Mutating an antibody Fv against Haloferax glutaredoxin

The target is glutaredoxin from Haloferax, possibly a single domain of it: MADEQPAITLYRLQACPFCERVVRTLDEQGLAYQSRFVEPMHSDRNVVKRVSGKRSVPAIVDDNTGVTMSESANIVDYLEHTYGEGA

The starting Fv (H: heavy, L: light, each numbered sequentially; unprefixed residues are the target's): VH: EVQLVESGAEVKKPGSSVKVSCMASGGLSKNSGISWVRQAPGQGLEWMGGILGFDGTTNYAQKFQGRVTITADASTSTVYMELSSLRSEDTAVYYCARIVFRDDDYYYSSTMDVWGQGTTVTVSS VL: QSALTQPASLSGSPGQSITISCSGSSSDIGNYDSVSWYQQHPGKAPKLIIYDVSKRPSGVSDRLSGSKSGTTASLTISGLQAEDEADYYCSSITKKEWVVFGGGTKLTVL

This is the structural model for those sequences.
């Protein structure tokens, strides 16, 4: 009952095609996640900068594994290797 | 070098649909896609929508949501734009353009760096 | 729905400098740091001349420069020439759409 929040957090924007690649992977693998929408203005993205070291999106935090990472291709590879078939 | 070649001019009646093709010779990178922009006679540019690569990730301008469908065929490096329920005000030149996305520590941008020649679509009774 | 506002027309004389403004709103548009500029001659497809506010693609003259202050971007053309007579459009990404264009500026060289 406690801790019903998903262990995976995705920092993103709505009109972000790279973010959509990560969303597709999460959905295809049936992974629960929560979205945190960053400020559109790049210079105002202080939360994702503190979390990932970069203002870019997408970025994920996976509390299951302790992994934090940026770049959609890296994130997709990580999710597939960690949660995909054969994981 | 990427070149974009569009299909030929079309004359259509109100209420019908048009499907314009855009072949991307030289292919597309993982950070690029095809965008569709129209321009009515004497008017400015209007972005209609786009597709990232050939994988079906799309985004549509609110004005065209529900009337425009953008699809791709990776085997032919071709993107299609279909506009339905045509009216006379849809008479325009329709451009495809390669759109390149960047999101890093300094920039978040979309840029249309290569353009097709344009396809004239005329809607008249 | 264009949230990027440009003057409809501007004119200048050969050899002068001219600046075209592009102003955005603070809520959905104009909040991104990046703006692109396109030049369009009559009967031709648009051509990218400035991206990421101030960068020039290969082959674009250094007489064209871009800048941004707050939610306003500017395209400056120095040493105006007859071939600079064209329509100019700014564009940006927004929260919901990959691209929005300004209304365009018709530049006349007199």
């Amino acid at each position: 009952m406690a801790d019903e929040q998903p262990a995976i957090t995705l920092y993103r924007l709505q009109a972000c095609p790279f973010c959509e690649r990560v969303v597709r992977t999460l959905d295809e693998q049936g992974l629960a996640y929560q979205s945190r929408f960053v400020e559109p203005m790049h210079s105002d993205r202080n939360v994702v900068k503190r979390v990932s070291g970069k203002r870019s999106v997408p970025a994920i935090v996976d509390d299951n594994t302790g992994v934090t990472m940026s770049e959609s291709a890296n994130i997709v590879d990580y999710l597939e290797h960690t949660y995909g078939e054969g994981a | 070098e990427v070149q974009l070649v569009e299909s030929g001019a079309e004359v259509k009646k109100p209420g019908s649909s048009v499907k314009v093709s855009c072949m991307a010779s030289g292919g597309l990178s993982k950070n690029s896609g095809i965008s569709w922009v129209r321009q009515a006679p004497g008017q400015g540019l209007e972005w209609m929508g786009g597709i990232l690569g050939f994988d079906g990730t799309t985004n549509y301008a609110q004005k065209f949501q529900g009337r425009v469908t953008i699809t791709a065929d990776a085997s032919t490096s071709t993107v299609y734009m279909e506009l339905s329920s045509l009216r006379s005000e849809d008479t325009a030149v329709y451009y495809c353009a390669r759109i390149v996305f960047r999101d890093d520590d300094y920039y978040y941008s979309s840029t249309m760096d290569v353009w097709g020649q344009g396809t004239t679509v005329t809607v008249s009774s | 729905q264009s949230a990027l506002t440009q003057p409809a027309s501007l004119s200048g004389s050969p050899g002068q400098s001219i600046t075209i403004s592009c102003s955005g709103s603070s809520s959905d548009i104009g909040n991104y740091d990046s703006v692109s500029w396109y030049q369009q001659h009559p009967g031709k497809a648009p051509k990218l001349i400035i991206y990421d506010v101030s960068k020039r693609p290969s082959g674009v003259s250094d007489r064209l420069s871009g800048s941004k202050s707050g939610t306003t971007a500017s395209l400056t053309i120095s040493g105006l020439q007859a071939e600079d007579e064209a329509d100019y459009y700014c564009s940006s990404i927004t929260k919901k759409e990959w691209v929005v264009f300004g209304g365009g500026t018709k530049l006349t060289v007199l």

All structures and binding outcomes here are computed predictions, not measurements.

Step 1. Valine goes in place of H:Asp103, a CDR-H3 residue that forms a salt bridge with Arg45, rests on Ser56 and hydrogen-bonds to the Val57 backbone. Predicted binding is about the same, so the starting design remains the reference. Valine trades those contacts for packing on Phe18, while H:Tyr108 reaches Cys16 and L:Trp98 bonds to the Ala15 backbone. The gains plausibly offset the losses.

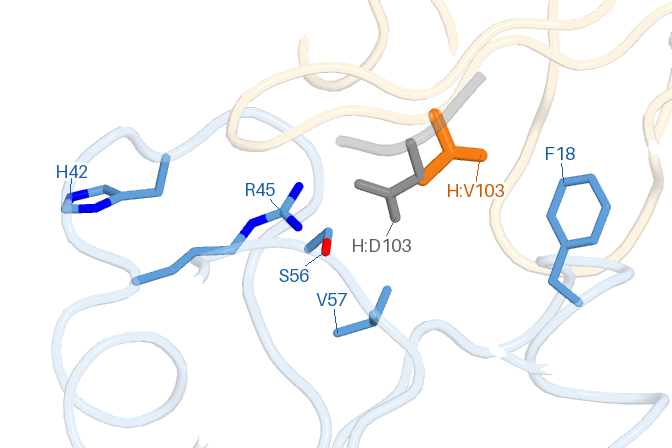
Valine in place of H:Asp103 near Phe18, Arg45 and Val57, with the old side chain gray, the new one orange and target residues blue. In every panel, a dashed line is a polar contact in that particular model; the discussion ignores those that don't recur across predictions.

Step 2. In CDR-H2, isoleucine goes in place of H:Thr57, which lies against Pro17 and Glu20 and hydrogen-bonds to Arg24. This is predicted to strengthen binding and becomes the reference. Isoleucine gives up the hydrogen bond but covers Pro17, Glu20, Arg21 and Arg24. Charged side chains have hydrocarbon stems, and covering this helical surface is probably worth more than one polar bond.

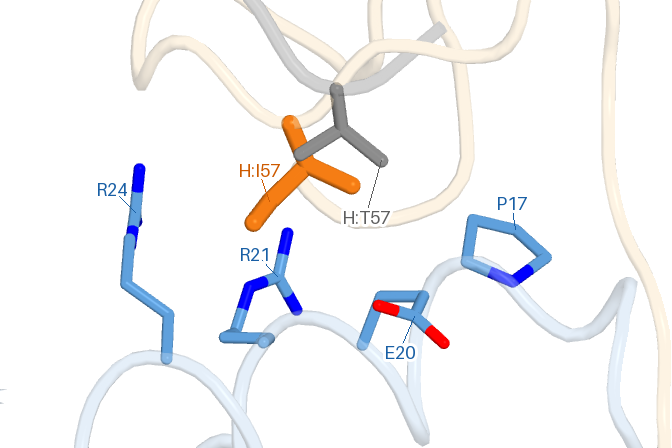
Isoleucine in place of H:Thr57, with Pro17, Glu20, Arg21 and Arg24.

Step 3. This step puts arginine in place of H:Tyr107, whose backbone bonds to His42, and serines in place of L:Asn31, which contacts Pro40 and Met41, and L:Lys96, which grazes Gln14 and Ala15. The result is level by the score and is not kept. The arginine only brushes His42, and two CDR-L3 contacts with Ala15 disappear. L:Ser31 retains its Pro40 packing and its Met41 bond, which runs between backbones and needs no particular side chain.

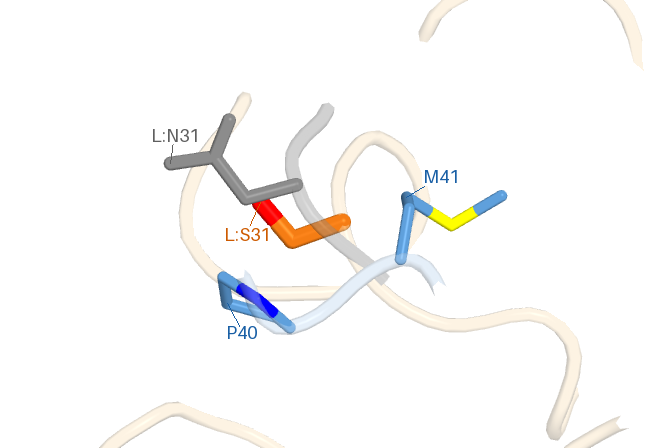
Serine in place of L:Asn31, with Pro40 and Met41.

Step 4. Glutamate goes in place of L:Asp33, a CDR-L1 residue in marginal contact with Met41. Predicted binding hardly moves, and the reference stands. The longer acid lies against Met41 and His42 and hydrogen-bonds to the latter, but H:Tyr108 loses its own His42 contact. The new bonds may merely replace bonds to water.

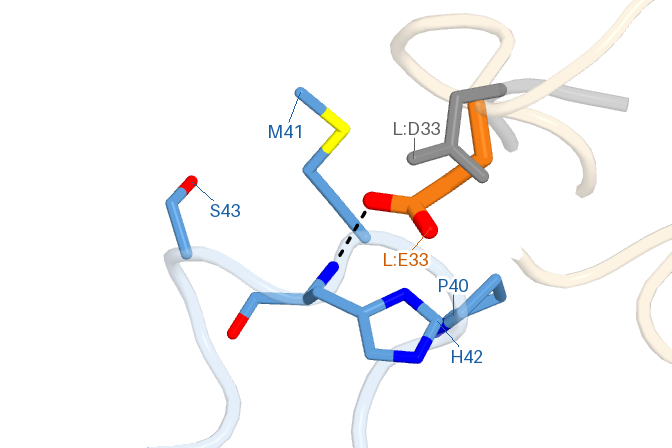
Glutamate in place of L:Asp33, beside Met41 and His42.

Step 5. Three mutations come together: glutamine in place of H:Lys30, whose backbone bonds to Arg21; glutamate in place of H:Tyr106, at the edge of His42; and alanine in place of L:Asn31, on Pro40 and Met41. The combination is superior by the score, and all three are carried forward. Each position keeps its contacts, while H:Asp105 gains Lys54 and H:Tyr108 leaves His42. Removing a positive charge near Arg21 might help, but no mutation can be credited individually.

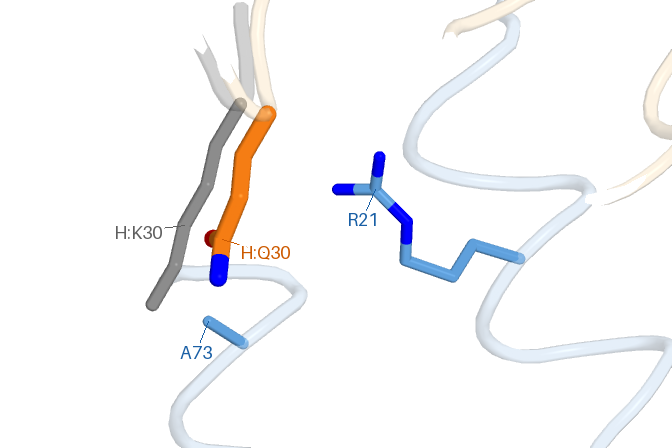
Glutamine in place of H:Lys30, with Arg21 and Ala73.

Step 6. Next come asparagine in place of L:Asp28, which has no steady target contact, isoleucine in place of L:Lys95 and serine in place of L:Lys96. Both lysines skim Gln14 and Ala15. Binding is predicted to stay about level, so the reference is retained. The replacements are just as peripheral, which probably explains the tolerance.

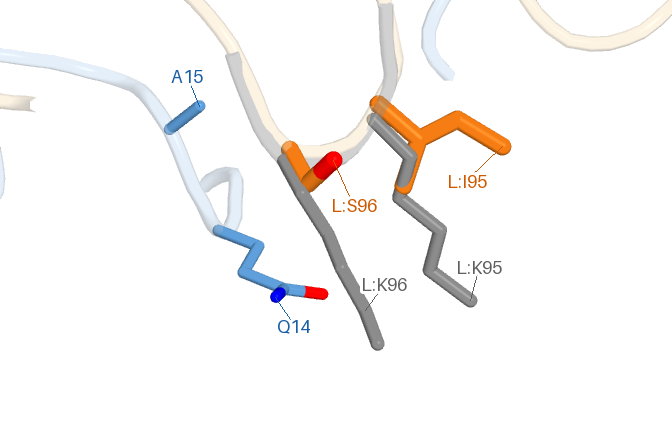
Isoleucine in place of L:Lys95 and serine in place of L:Lys96, near Gln14 and Ala15.

Step 7. Glycine goes in place of H:Asn31, which rests on Phe18; glutamine in place of H:Ile57, on the Pro17 to Arg24 patch; and aspartate in place of L:Gly30, just within reach of Met41. The set is far inferior by the score and is dropped. Glycine nearly loses Phe18, as H:Leu52 does outright, and glutamine bonds to the Pro17 backbone but stops covering the two arginines. Thinner packing on the helix likely outweighs the aspartate's new contacts with Pro40 and Met41.

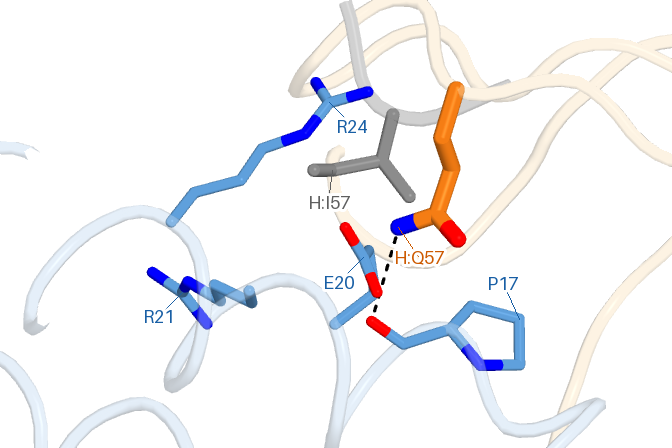
Glutamine in place of H:Ile57, with Pro17, Glu20, Arg21 and Arg24.

Step 8. Serine in place of L:Lys96, at the fringe of Gln14 and Ala15, is now tried alone. Predicted binding is essentially unchanged, as is the reference. Serine makes the same faint contacts, suggesting that the lysine's charge contributes little.

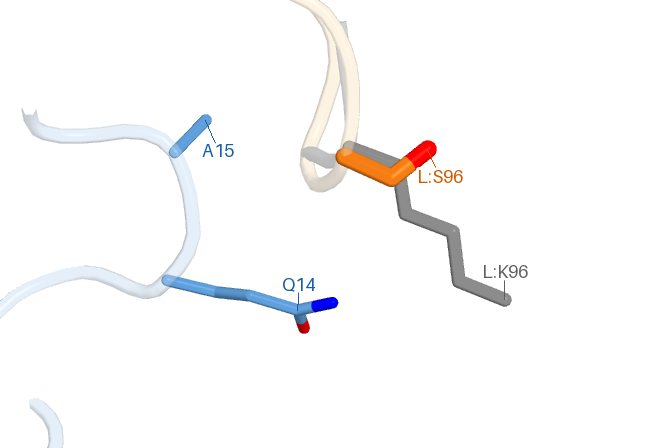
Serine in place of L:Lys96, near Gln14 and Ala15.

Step 9. Glutamate goes in place of H:Asp55, which forms salt bridges with Arg21 and Arg24; threonine in place of H:Ile57, on the same helix; and methionine in place of H:Tyr108, on Leu13. Together they are predicted to weaken binding and are discarded. Despite keeping the charge, glutamate makes no steady contact. Threonine reaches only Glu20 and Arg24, while methionine holds Leu13 and adds Cys16. The CDR-H2 losses are the likely cause, consistent with step 2.

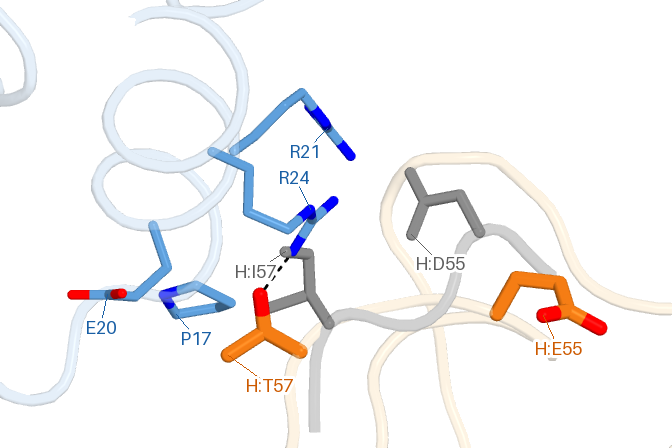
Threonine in place of H:Ile57 and glutamate in place of H:Asp55, with Pro17, Glu20, Arg21 and Arg24.

Step 10. CDR-H3 receives serine in place of H:Asp104, whose backbone bonds to His42; alanine in place of H:Asp105, which touches Lys54 and bonds to the Arg55 backbone; and tryptophan in place of H:Glu106, marginally at His42. This variant is inferior by the score and is set aside. Alanine takes over the His42 backbone bond but loses Lys54 and Arg55, and the other two only graze His42. Removing three acids beside a basic stretch of the target may be the cost.

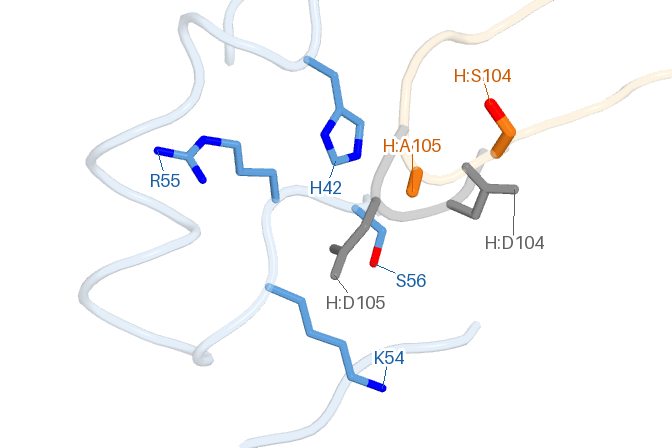
Alanine in place of H:Asp105 and serine in place of H:Asp104, with His42, Lys54 and Arg55.

Step 11. Leucine goes in place of H:Ile57, on the helix patch; methionine in place of L:Gly30, near Met41; and phenylalanine in place of L:Trp98, which covers Ala15 and Pro17 and bonds to the Ala15 backbone. Binding is predicted to weaken sharply, so the reference stays. Leucine misses Pro17, methionine adds nothing at Met41, and phenylalanine still packs but has no ring NH to donate. Either lost contact could matter.

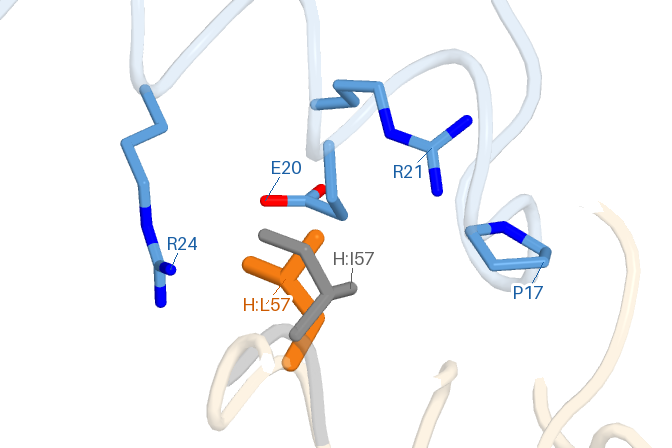
Leucine in place of H:Ile57, with Pro17, Glu20, Arg21 and Arg24.

Step 12. Tyrosines go in place of H:Ile57, on the helix, and H:Glu106, near His42, with methionine in place of H:Asp103, which contacts His42, Arg45, Ser56 and Val57. By the score this is much inferior, and it is not kept. Methionine turns to Cys16, Pro17 and Phe18, and H:Tyr106 makes a backbone bond to His42. H:Tyr57 misses Pro17, the H:Asp55 salt bridge to Arg24 breaks, and L:Trp98 loses its Ala15 bond. Since H:Asp103 was replaceable in step 1, the added bulk is a more plausible cause than that lost charge.

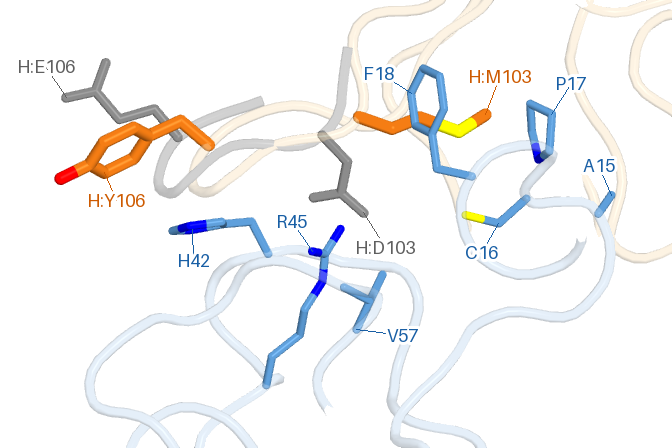
Methionine in place of H:Asp103 and tyrosine in place of H:Glu106, with Cys16, Pro17, Phe18, His42 and Arg45.

Step 13. Aspartate goes in place of H:Tyr108, on Leu13; phenylalanine in place of L:Tyr32, on Pro40; and leucine in place of L:Lys96, skimming Gln14 and Ala15. The trio is predicted to strengthen binding and becomes the reference. Phenylalanine keeps Pro40, leucine settles on Gln14, and the aspartate only brushes His42 and Arg45. CDR-H3 also rearranges: H:Asp103 releases Arg45, Ser56 and Val57, while H:Asp105 engages Val57, Glu71 and Ser72. That new seating may underlie the gain.

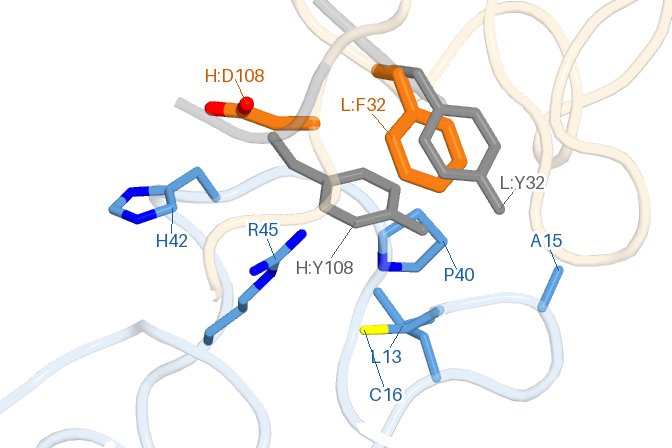
Aspartate in place of H:Tyr108 and phenylalanine in place of L:Tyr32, with Leu13, Pro40, His42 and Arg45.

Step 14. Tyrosine returns in place of H:Asp108, which lightly touches His42 and Arg45. The reversion is inferior by the score, so aspartate stays. The pose shifts, tyrosine regains Leu13, H:Asp103 resumes its old contacts, and H:Asp105 loses Val57, Glu71 and Ser72. This isolates a benefit from H:Asp108, apparently through the loop arrangement it permits.

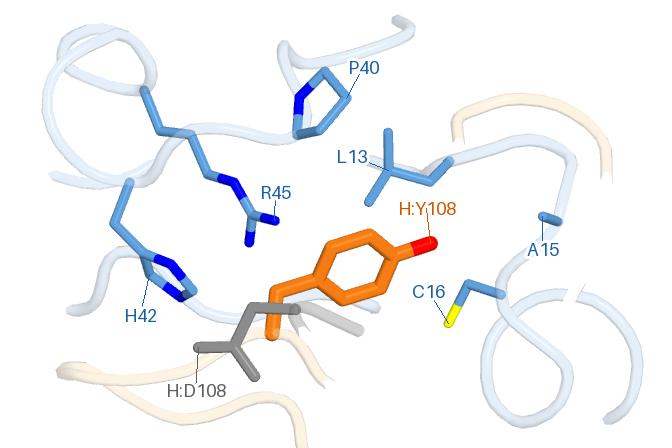
Tyrosine in place of H:Asp108, with Leu13, His42 and Arg45.

Step 15. In CDR-H1, serine goes in place of H:Gln30, by now only grazing Phe18 and Arg21. The two are about equal by the score, and glutamine remains. Serine sits just as loosely, so this position seems to ask little of its side chain.

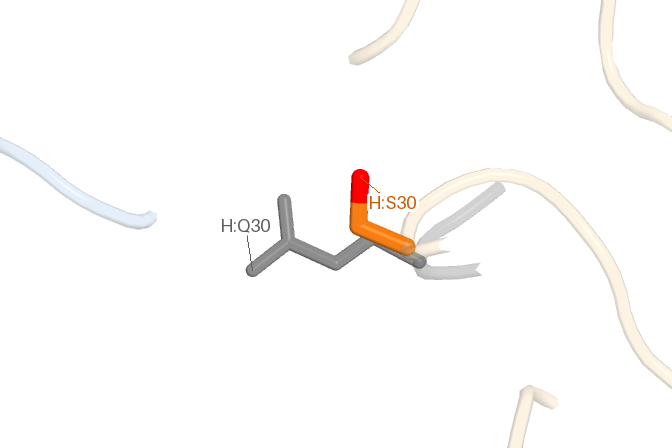
Serine in place of H:Gln30, with no target residue close enough to draw.

Step 16. Valine goes in place of H:Asp105, which lies against Phe18, Pro58, Glu71 and Ser72 and hydrogen-bonds to Val57 and Ser72. The mutation is predicted to weaken binding and is dropped. Valine makes only glancing contacts, H:Glu106 loses its bonds to His42 and Arg45, and H:Tyr107 leaves Leu13, although H:Asp108 gains a salt bridge to Arg45. The carboxylate probably anchors the loop at Ser72, which a hydrocarbon side chain cannot do.

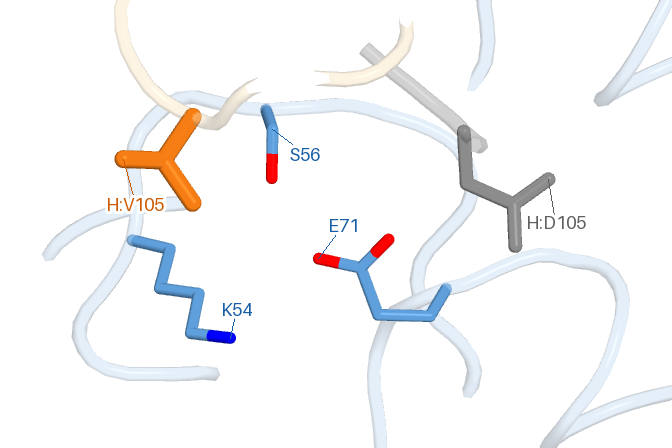
Valine in place of H:Asp105, with the old binder laid onto the new pose and Lys54, Ser56 and Glu71 drawn.

Step 17. Isoleucines go in place of H:Leu52, on Pro17 and Phe18, and L:Phe32, on Pro40, with tyrosine in place of L:Asp33, at the edge of Met41. The result is inferior by the score, leaving the reference as it is. H:Ile52 keeps only Pro17, neither new light-chain residue makes steady contact, and L:Ala31 also leaves Pro40. Shape appears to matter beyond hydrophobicity, though the three effects cannot be separated.

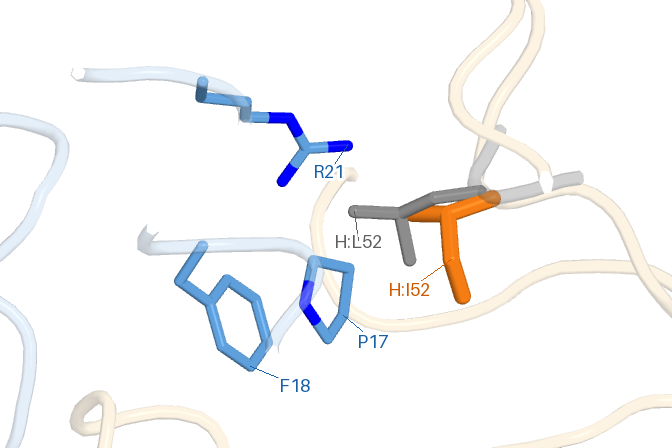
Isoleucine in place of H:Leu52, with Pro17, Phe18 and Arg21.

Step 18. Valine goes in place of H:Phe101, the CDR-H3 ring lying on Pro17 and Phe18. Binding is predicted to weaken greatly, and phenylalanine is retained. Valine still touches both residues, but H:Asp105 loses Val57, Glu71 and Ser72. The ring probably both covers more of this nonpolar patch and braces the loop.

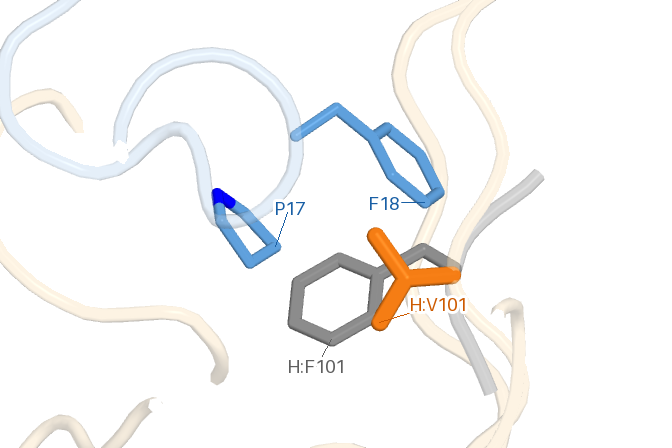
Valine in place of H:Phe101, with Pro17 and Phe18.

The best design overall comes from step 13 and combines the mutations of steps 2, 5 and 13. It is far superior to the start by the score, and its predicted interface is moderately confident.

Its sequence is: VH: EVQLVESGAEVKKPGSSVKVSCMASGGLSQNSGISWVRQAPGQGLEWMGGILGFDGITNYAQKFQGRVTITADASTSTVYMELSSLRSEDTAVYYCARIVFRDDDEYDSSTMDVWGQGTTVTVSS VL: QSALTQPASLSGSPGQSITISCSGSSSDIGAFDSVSWYQQHPGKAPKLIIYDVSKRPSGVSDRLSGSKSGTTASLTISGLQAEDEADYYCSSITKLEWVVFGGGTKLTVL

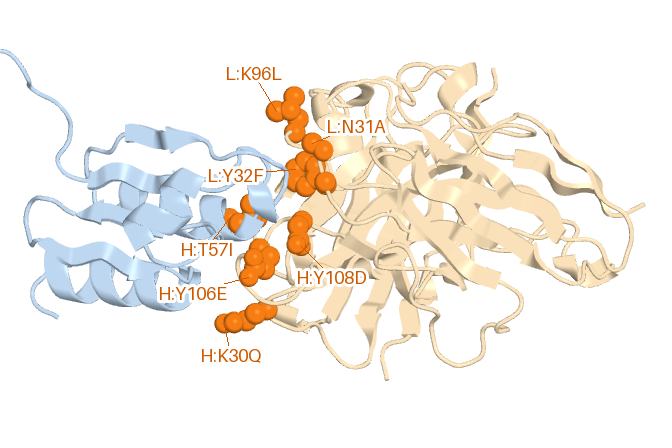
The whole final complex, with the target pale blue, the binder pale orange and side chains that differ from the start as orange spheres.

For this target, the predictions favor close nonpolar cover of Pro17 and Phe18, with an aromatic ring at H:101, leucine at H:52 and isoleucine at H:57 extending across Glu20, Arg21 and Arg24. In CDR-H3 they favor aspartate at H:105 to bond with Ser72, and aspartate over tyrosine at H:108, an arrangement in which H:Glu106 meets His42 and H:Tyr107 covers Leu13. On the light chain, the favored design keeps tryptophan at L:98 for Ala15 and an aromatic residue at L:32 for Pro40, though neither was mutated alone.

Avoid valine at H:101 or H:105, and be wary of replacing H:Ile57, since every variant that did so was inferior by the score, albeit alongside other mutations. H:30 and L:96 tolerate serine, and extra hydrogen bonds from L:33 bring no predicted gain.